Scientist: The target is a Streptomyces PTS EIIA type-2 domain-containing protein: MLSGYLTEETVSVRLGAGDKEGAIHEMARLLARSGKVADVDELVATALRREEQGTTGLGEEIAIPHAKTDAVTAPVVGFARSAEGIEWGSLDGTRAKLVFMIAVPEAAAGDEHLRILALLSRKLMDTGFRERLTAAADESAVLGVLREVG

The starting design is an antibody Fv, numbered sequentially along each chain: VH: QVQLLESGGKLVKPGGSLRLSCAASGFTKSDPHSIWIRQAPGKGLEWISYINNYDGFKIYADSLMGRFTISRDNAKNSLYLQMNSLRTEDTAVYYCARYEQKKKKKKRPGYQIDHWGQGTLVTVSS VL: DIVMTQSPLSLPVTPGEPASISCRSSQSSPRKYRSRRYEWYLQKPGQSPQLLIYLGDNRASGVPDRFSGSGSGTDFTLKISRVEAEDAGVYYCMQRLLFLSTFGGGTKVEIK

Modelled complex:
């Protein structure tokens, strides 16, 4: 269940960063509020190395940077919303306004972060779901929408 | 010369299992995205599943989840489809294909399916 | 849950005349962006499918100028300005959304 990986502490209705690297840093700090991030700098480095292999921008104004690293002590997911959008190199040319980050420890089951990514990707195909995430007034309302995943 | 070659198609009884292979050659760049597509006799194209060669992220068509498993062996430049609990409606020609990233000067790179194998026939019949 | 509805199912055409094939996505909310999520494929008799149009309106390498793609919202069209005998086959539209792909049912173009 996705809701087991998120709390109000890892959700923000305001992503302030103006570019992808800054957004990945901000998302990593957001995840750190969970108490599950032992090394923010290593989490960022791992996510950026993954990004070099191919964009994590899914299109439809969505990005889901992710990492498997012992920089986190347990699986954790974060979400942030950018009003202006962030260039993510998505194939459909859209900027990312809905940004998730998925992080799991190296000891996690071999593809746990990919299962979470697949779950999110399927739900995010629903335009009504995306619209509710965009319109949610605060972090509590966002979390309420995200509890539908899973 | 870019080539994709499927193999492993044969006659199998309902409830059986079969593994298909797809060998790739002649690619000058890393192929980041691989897919399986099938076509039942006299019918249209049906996308089955996707896998990337970065971290192994994979997705399946909803109707096939739990029965089919896509995988890659990057050292052998090979793609696989493990098919279990086969049904007569799985009878089809199975194609492997790849999204190849194209770079354009003023445009973002596009992914499109411009490399298809010739297909391998799977027949599921008593 | 995307369904791609293609029409017509069969299209007999006299050589030299134009042809038009339509495809509609079951998306509940059309996007304002150009129709970057759809592609067109041709399967000639006895052959594997081949890409004609990608990202809505870009011709794939080697595809003649007589082929063009267009669309807005949920409606997509492939046009052939002057059909030639070699254009016979089954045409498929396809929509890709978040790496998930859905093909239309196909349109068989026959040369009269």
């Amino acid at each position: 269940m996705l809701s087991g990986y998120l709390t109000e502490e890892t959700v923000s209705v305001r992503l302030g960063a103006g570019d992808k690297e800054g957004a990945i840093h901000e998302m990593a700090r957001l995840l750190a509020r969970s108490g599950k991030v032992a090394d923010v700098d290593e989490l960022v480095a791992t996510a950026l190395r993954r990004e070099e292999q191919g964009t994590t921008g899914l299109g439809e104004e969505i990005a889901i940077p992710h990492a498997k690293t012992d920089a986190v002590t347990a699986p954790v997911v974060g979400f942030a919303r950018s009003a202006e959008g962030i260039e993510w190199g998505s194939l459909d040319g859209t900027r990312a306004k809905l940004v998730f980050m998925i992080a799991v420890p190296e000891a996690a089951a071999g593809d746990e972060h990919l299962r979470i990514l697949a779950l999110l990707s399927r739900k995010l195909m629903d335009t009504g779901f995306r619209e509710r995430l965009t319109a949610a007034a605060d972090e509590s309302a966002v979390l309420g929408v995200l509890r539908e995943v899973g | 010369q870019v080539q994709l070659l499927e193999s492993g198609g044969k006659l199998v009884k309902p409830g059986g299992s079969l593994r298909l292979s797809c060998a790739a050659s002649g690619f000058t760049k890393s192929d980041p995205h691989s897919i399986w597509i099938r076509q039942a006799p006299g019918k249209g194209l049906e996308w089955i599943s996707y896998i990337n060669n970065y971290d192994g992220f994979k997705i399946y068509a909803d109707s096939l989840m739990g029965r089919f498993t896509i995988s890659r062996d990057n050292a052998k430049n090979s793609l696989y489809l493990q098919m279990n609990s086969l049904r007569t409606e799985d009878t089809a020609v199975y194609y492997c294909a790849r999204y190849e990233q194209k770079k354009k000067k003023k445009k973002r790179p596009g992914y499109q399916i411009d490399h298809w194998g010739q297909g391998t026939l799977v027949t599921v019949s008593s | 849950d995307i369904v791609m509805t293609q029409s017509p199912l069969s299209l007999p055409v006299t050589p030299g005349e134009p042809a038009s094939i339509s495809c509609r996505s079951s998306q509940s909310s059309p996007r304002k962006y150009r129709s970057r999520r759809y592609e067109w494929y041709l399967q000639k008799p006895g052959q594997s499918p081949q890409l004609l149009i990608y990202l809505g309106d870009n011709r794939a390498s080697g595809v003649p100028d007589r082929f063009s793609g267009s669309g807005s919202g949920t409606d997509f069209t492939l046009k052939i300005s002057r059909v030639e005998a070699e254009d016979a086959g089954v045409y498929y539209c396809m929509q890709r959304l978040l790496f998930l792909s859905t093909f239309g049912g196909g349109t068989k173009v026959e040369i009269k």

How does it sit?

Colleague: All structures and binding outcomes here are computed, not measured. I label antibody residues heavy or light; the rest are the target's. In CDR-H2, heavy D55 pairs with R50 and hydrogen-bonds to H66, while heavy F57 rests on helical L117 and A118. Heavy Y60 and D62, in the framework, hold R122. CDR-H3 and CDR-L1 reach the loops around E60 and L91, and light L98, in CDR-L3, nestles among L58, E60, S121, L124 and M125.

Scientist: Does light Y33K cost us any binding?

Colleague: No, predicted binding holds. This CDR-L1 tyrosine hydrogen-bonds to E61 and lies against T94. Lysine finds no steady partner, despite the acid nearby, while light F99 picks up L58, which may compensate.

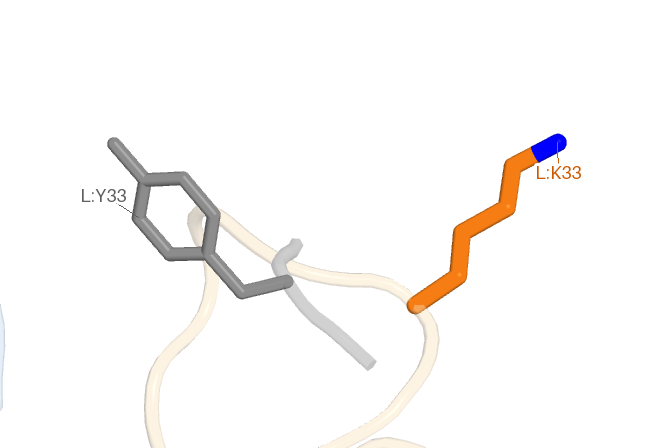
Light Y33K, with the old binder overlaid on the new pose, in the close-up colours of gray for old, orange for new and blue for target residues, here too distant to draw. Only one of the repeated predictions is pictured each time, with dashes for its possible hydrogen bonds; some don't hold up in repeat predictions, and the text doesn't count them.

Scientist: Does light Y33A bind more tightly or more loosely than the current lead?

Colleague: About equally, by prediction. Alanine only grazes T94, and light F99 again meets L58. The tyrosine seems dispensable, and the starting design stays the lead.

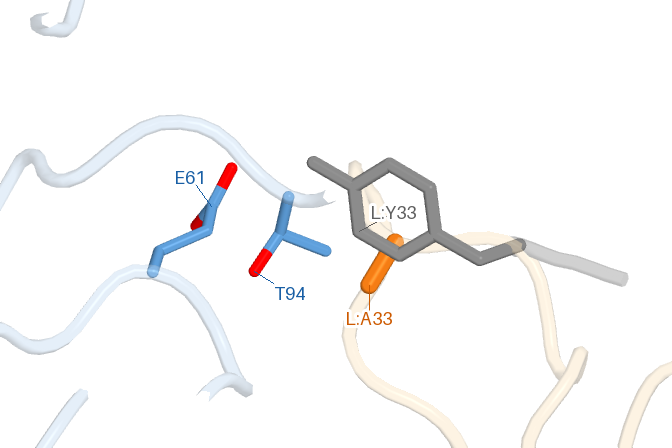
Light Y33A, with target E61 and T94.

Scientist: Would you keep or drop heavy F57L + light Y33F?

Colleague: Drop it; predicted binding suffers. Heavy L57 reaches L114 and L117 but leaves A118, and light F33 has no stable contact. Since light 33 tolerates lysine and alanine, I suspect the loss of the broad ring at heavy 57, though that edit isn't isolated.

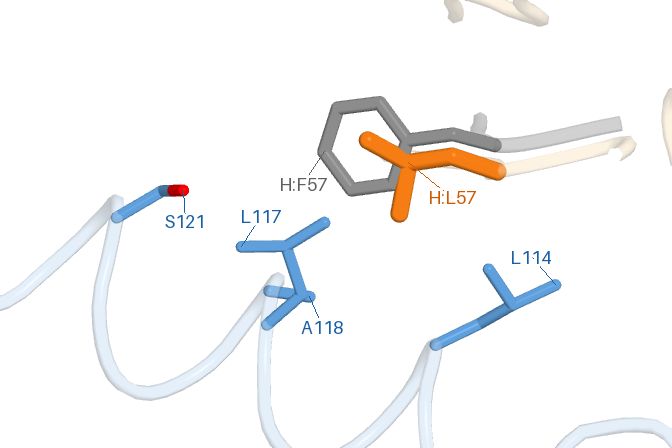
Heavy F57L, with target L114, L117, A118 and S121.

Scientist: Is there a cost to light L98N?

Colleague: Yes, a large predicted loss. Leucine fills the mostly greasy patch around L58, L124 and M125; with asparagine, the antibody has no reliable placement. A polar amide probably cannot replace that hydrophobic anchor.

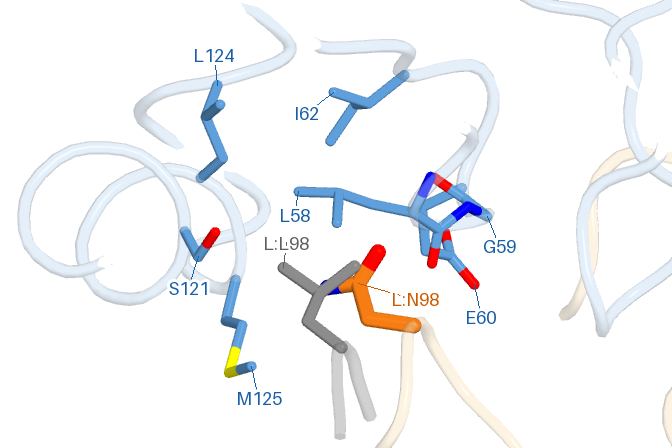
Light L98N, with target L58, E60, L124, M125 and their neighbours.

Scientist: Is heavy P109N + light Q27M + light R31I + light R36K tighter or looser?

Colleague: Looser, in the prediction. Light R36's hydrogen bond to the D92 backbone goes, as do faint contacts from heavy P109 and light Q27. Removing light R31's positive charge from beside R130 and gaining a light R34 salt bridge to E60 apparently don't compensate. No single edit can be blamed.

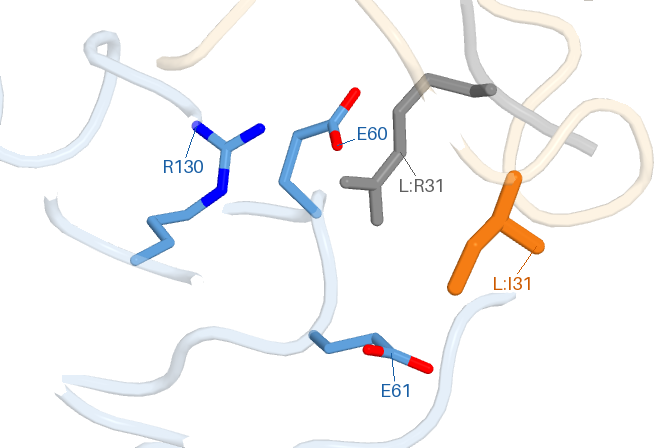
Light R31I, with target E60, E61 and R130.

Scientist: Keep or drop heavy D55E?

Colleague: Keep it; predicted binding improves, making it the current lead. Glutamate retains the R50 salt bridge and H66 hydrogen bond, and also packs against both residues and L114. The extra methylene probably gives a closer fit with the same charge.

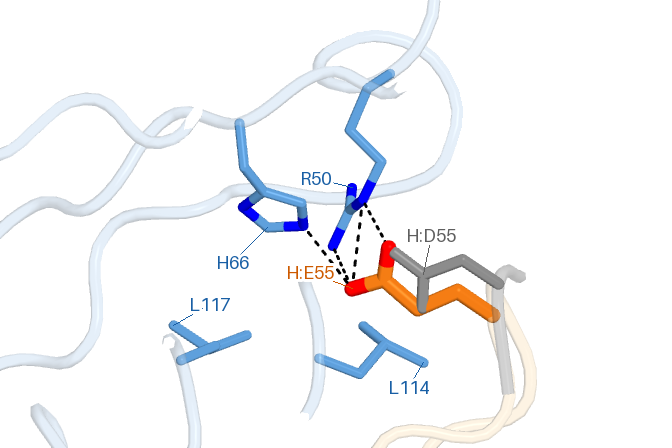
Heavy D55E, with target R50, H66, L114 and L117.

Scientist: Do we lose anything with heavy R108V + heavy P109I + light Y33W + light L97H?

Colleague: No, it gains predicted binding and becomes the current lead. In CDR-H3, heavy 108 trades a hydrogen bond to the G93 backbone for packing on D92 and G93, while heavy I109 just brushes D92. Light W33 covers E61 and T94 as tyrosine did, and light 97 shifts from E60 to M125. Elsewhere, heavy H33 meets L91, light K32 pairs with E61, and light Q27 bonds to the T127 backbone. These additions may explain the gain, but the edits share the credit.

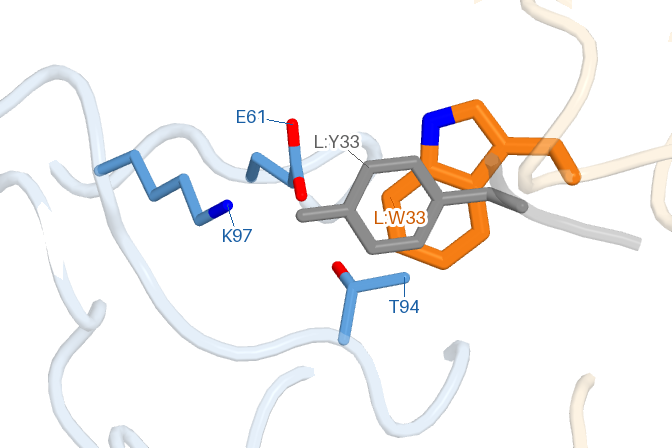
Light Y33W, with target E61, T94 and K97.

Scientist: How tightly does light S35Q + light Y38R bind by comparison?

Colleague: About as well, computationally, so the lead stands. Neither CDR-L1 position holds the target before or after, and the small contact shifts elsewhere seem to matter little.

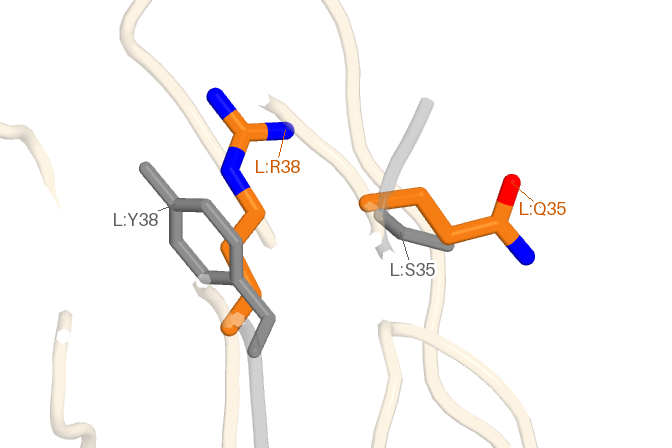
Light S35Q + light Y38R, with no target residue near enough to draw.

Scientist: Would you keep heavy Q101K + light R37Q?

Colleague: Drop it; modelled binding falls. Heavy 101, in CDR-H3, loses its packing on L91, and light 37 gives up a salt bridge to E60, merely skimming E60 and D92. Either loss could matter, and neighbouring CDR-H3 contacts with D92 and G93 go too.

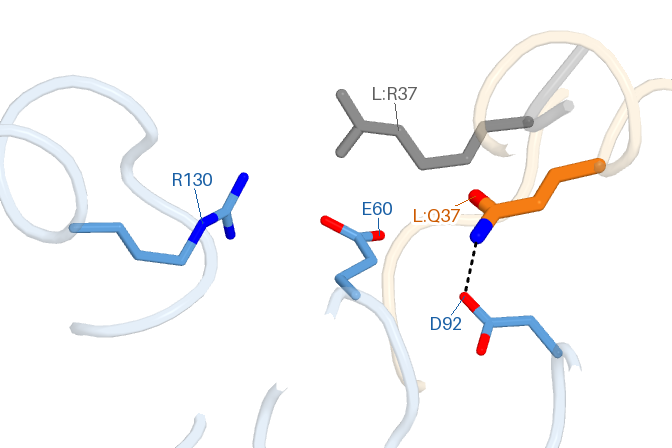
Light R37Q, with target E60, D92 and R130.

Scientist: Does light P30E cost us?

Colleague: Yes, predicted binding weakens, though neither side chain has a lasting target contact. Light R31 replaces light K32 as E61's partner, and light Q27 loses its bond to T127. Proline may shape CDR-L1, or an added acid may be unwelcome near E60 and E61.

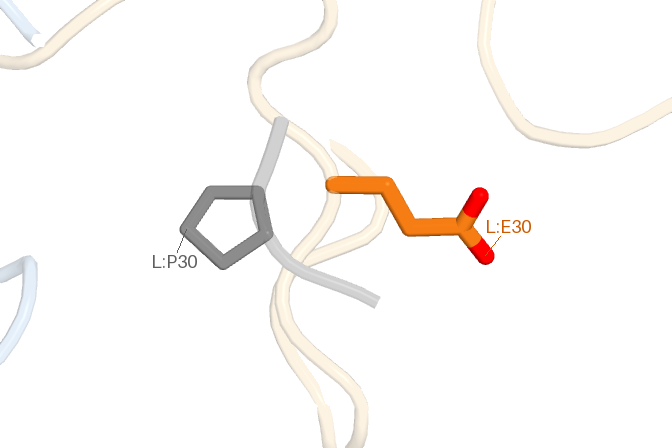
Light P30E, with no target residue within drawing range.

Scientist: Tighter or looser with heavy E55Y + heavy Y111G + light K32R + light L98V?

Colleague: Far looser, by prediction, with no trustworthy pose. The mutant removes the acid facing R50, strips the ring lying on L91 and D92, shortens the hydrophobic anchor and alters E61's partner. Several of those could do harm, and I can't separate them.

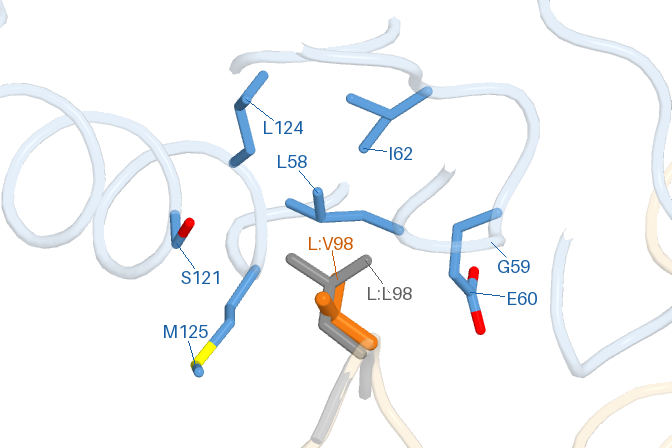
Light L98V, with target L58, E60, L124, M125 and surrounding residues.

Scientist: Keep or drop heavy Y111W + light H97V?

Colleague: Keep it; computed binding improves, so this is now the current lead. Heavy W111 covers L91 and D92 as tyrosine did, plausibly with more surface, and light V97 adds E60 to its M125 contact. Light R34 pairs with E60 and light R37 bonds to the D92 backbone, although light K32 lets go of E61 and heavy Q101 leaves L91. Either edit might drive the gain.

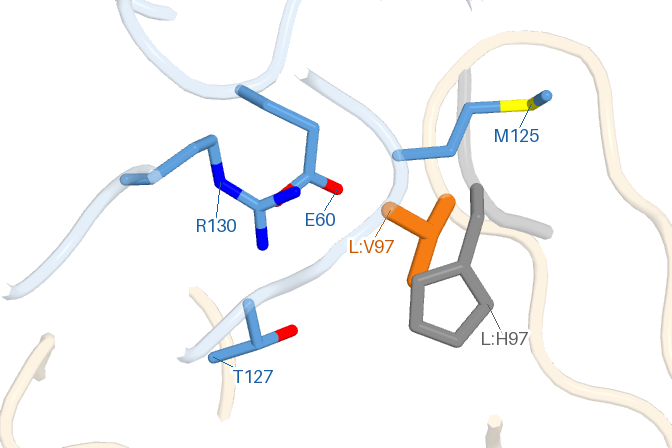
Light H97V, with target E60, M125, T127 and R130.

Scientist: Is any binding lost with heavy E55Q + light L100M?

Colleague: Yes, the predicted loss is large, and the pose becomes uncertain. Glutamine keeps glutamate's shape but cannot form a salt bridge with R50. Light L100, in CDR-L3, only grazes M125, so the missing charge is the likelier cause, though unproven.

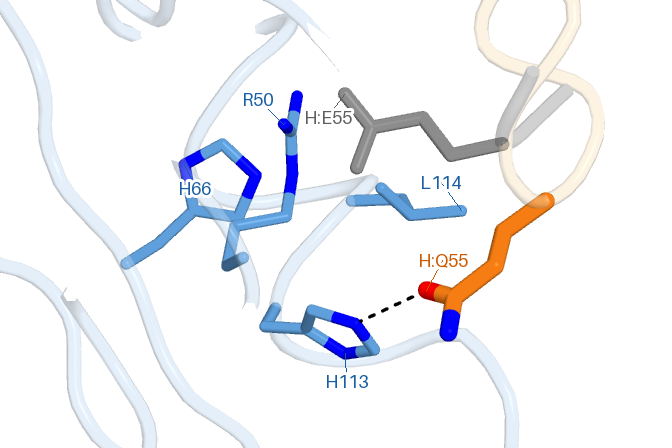
Heavy E55Q, with target R50, H66, H113 and L114.

Scientist: Does heavy E100T tighten or loosen binding?

Colleague: Neither, in the prediction. This CDR-H3 position has no steady target contact with either residue, so its charge seems unimportant. The lead is unchanged.

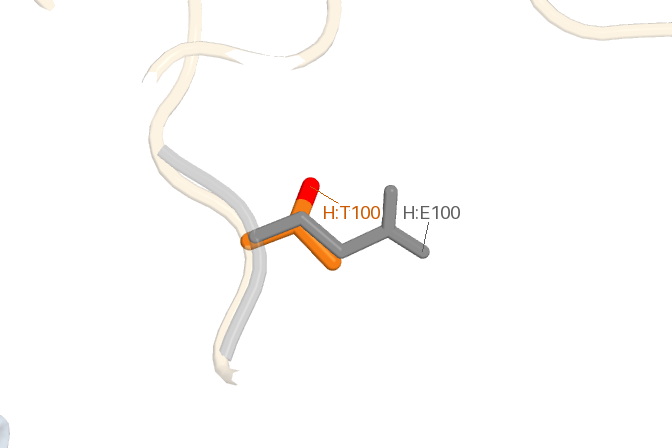
Heavy E100T, with no target residue close enough to show.

Scientist: Would you keep light V97N?

Colleague: Either way; predicted binding hardly shifts, so valine stays. Asparagine keeps M125 but leaves E60. Light L98 gains a backbone hydrogen bond to E60 and heavy Q101 bonds to the L91 backbone, perhaps offsetting light R37's lost bond to D92. Unlike its neighbour light 98, this position accepts an amide.

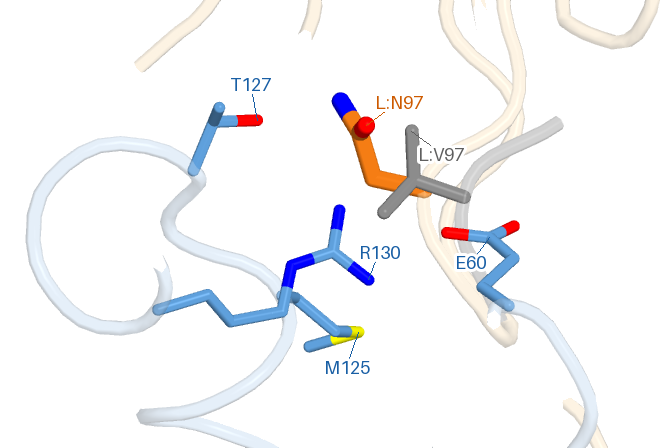
Light V97N, with target E60, M125, T127 and R130.

Scientist: Does heavy G56A + heavy V108D + heavy G110K + light L100I carry a cost?

Colleague: Yes, predicted binding drops sharply. Heavy 108 leaves G93, and the former glycines lose their faint contacts, heavy 56 with L114 and heavy 110 with L91 and D92. Light I100 packs against M125, but light R37 loses its bond to D92. An aspartate may be repelled by D92, and the glycines may permit tight turns; the causes remain entangled.

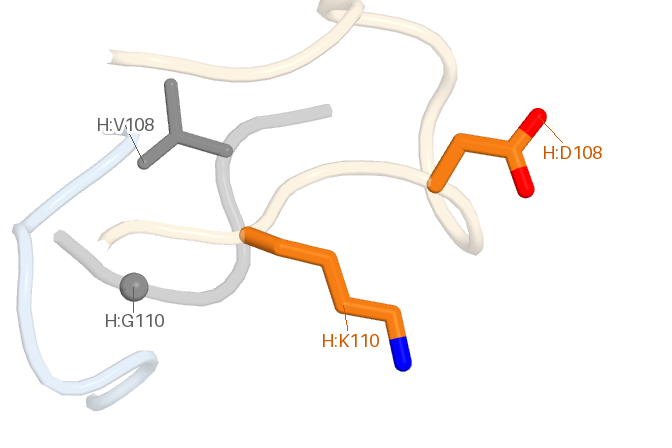
Heavy V108D + heavy G110K, with the old binder overlaid on the new pose and no target residue near enough to draw.

Scientist: Which design is best overall?

Colleague: The one carrying heavy D55E + R108V + P109I + Y111W and light Y33W + L97V. It has a confident pose and is predicted to bind far better than the start: VH: QVQLLESGGKLVKPGGSLRLSCAASGFTKSDPHSIWIRQAPGKGLEWISYINNYEGFKIYADSLMGRFTISRDNAKNSLYLQMNSLRTEDTAVYYCARYEQKKKKKKVIGWQIDHWGQGTLVTVSS VL: DIVMTQSPLSLPVTPGEPASISCRSSQSSPRKWRSRRYEWYLQKPGQSPQLLIYLGDNRASGVPDRFSGSGSGTDFTLKISRVEAEDAGVYYCMQRVLFLSTFGGGTKVEIK

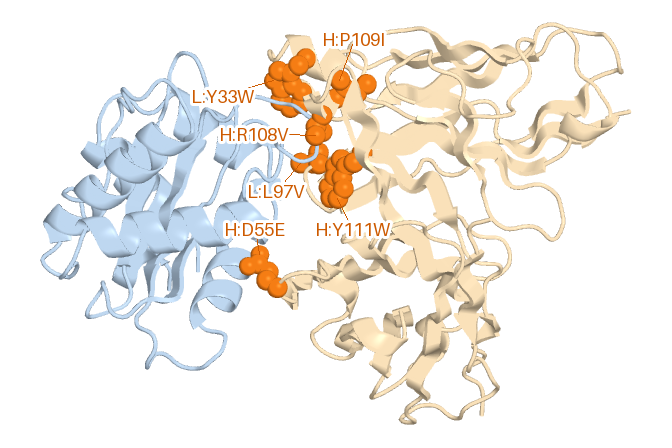
The final complex, target pale blue and binder pale orange, with side chains that differ from the start as orange spheres.

Scientist: So what does this target want from a binder?

Colleague: The predictions most clearly favor leucine at light 98, against L58, L124 and M125, and an acid at heavy 55 facing R50 and H66, with glutamate ahead of aspartate. Evidence from combined edits supports phenylalanine at heavy 57 on L117 and A118, tryptophan at heavy 111 over L91 and D92, valine at heavy 108 beside G93, and CDR-L1 arginines facing E60, E61 and D92. Heavy Y60 and D62 also hold R122, though neither is varied. Light 33, light 97 and heavy 100 look forgiving. The predictions argue against a polar residue at light 98 or glutamate in place of light P30 and, less directly, against neutralizing heavy 55 or adding charges at heavy 108 and 110.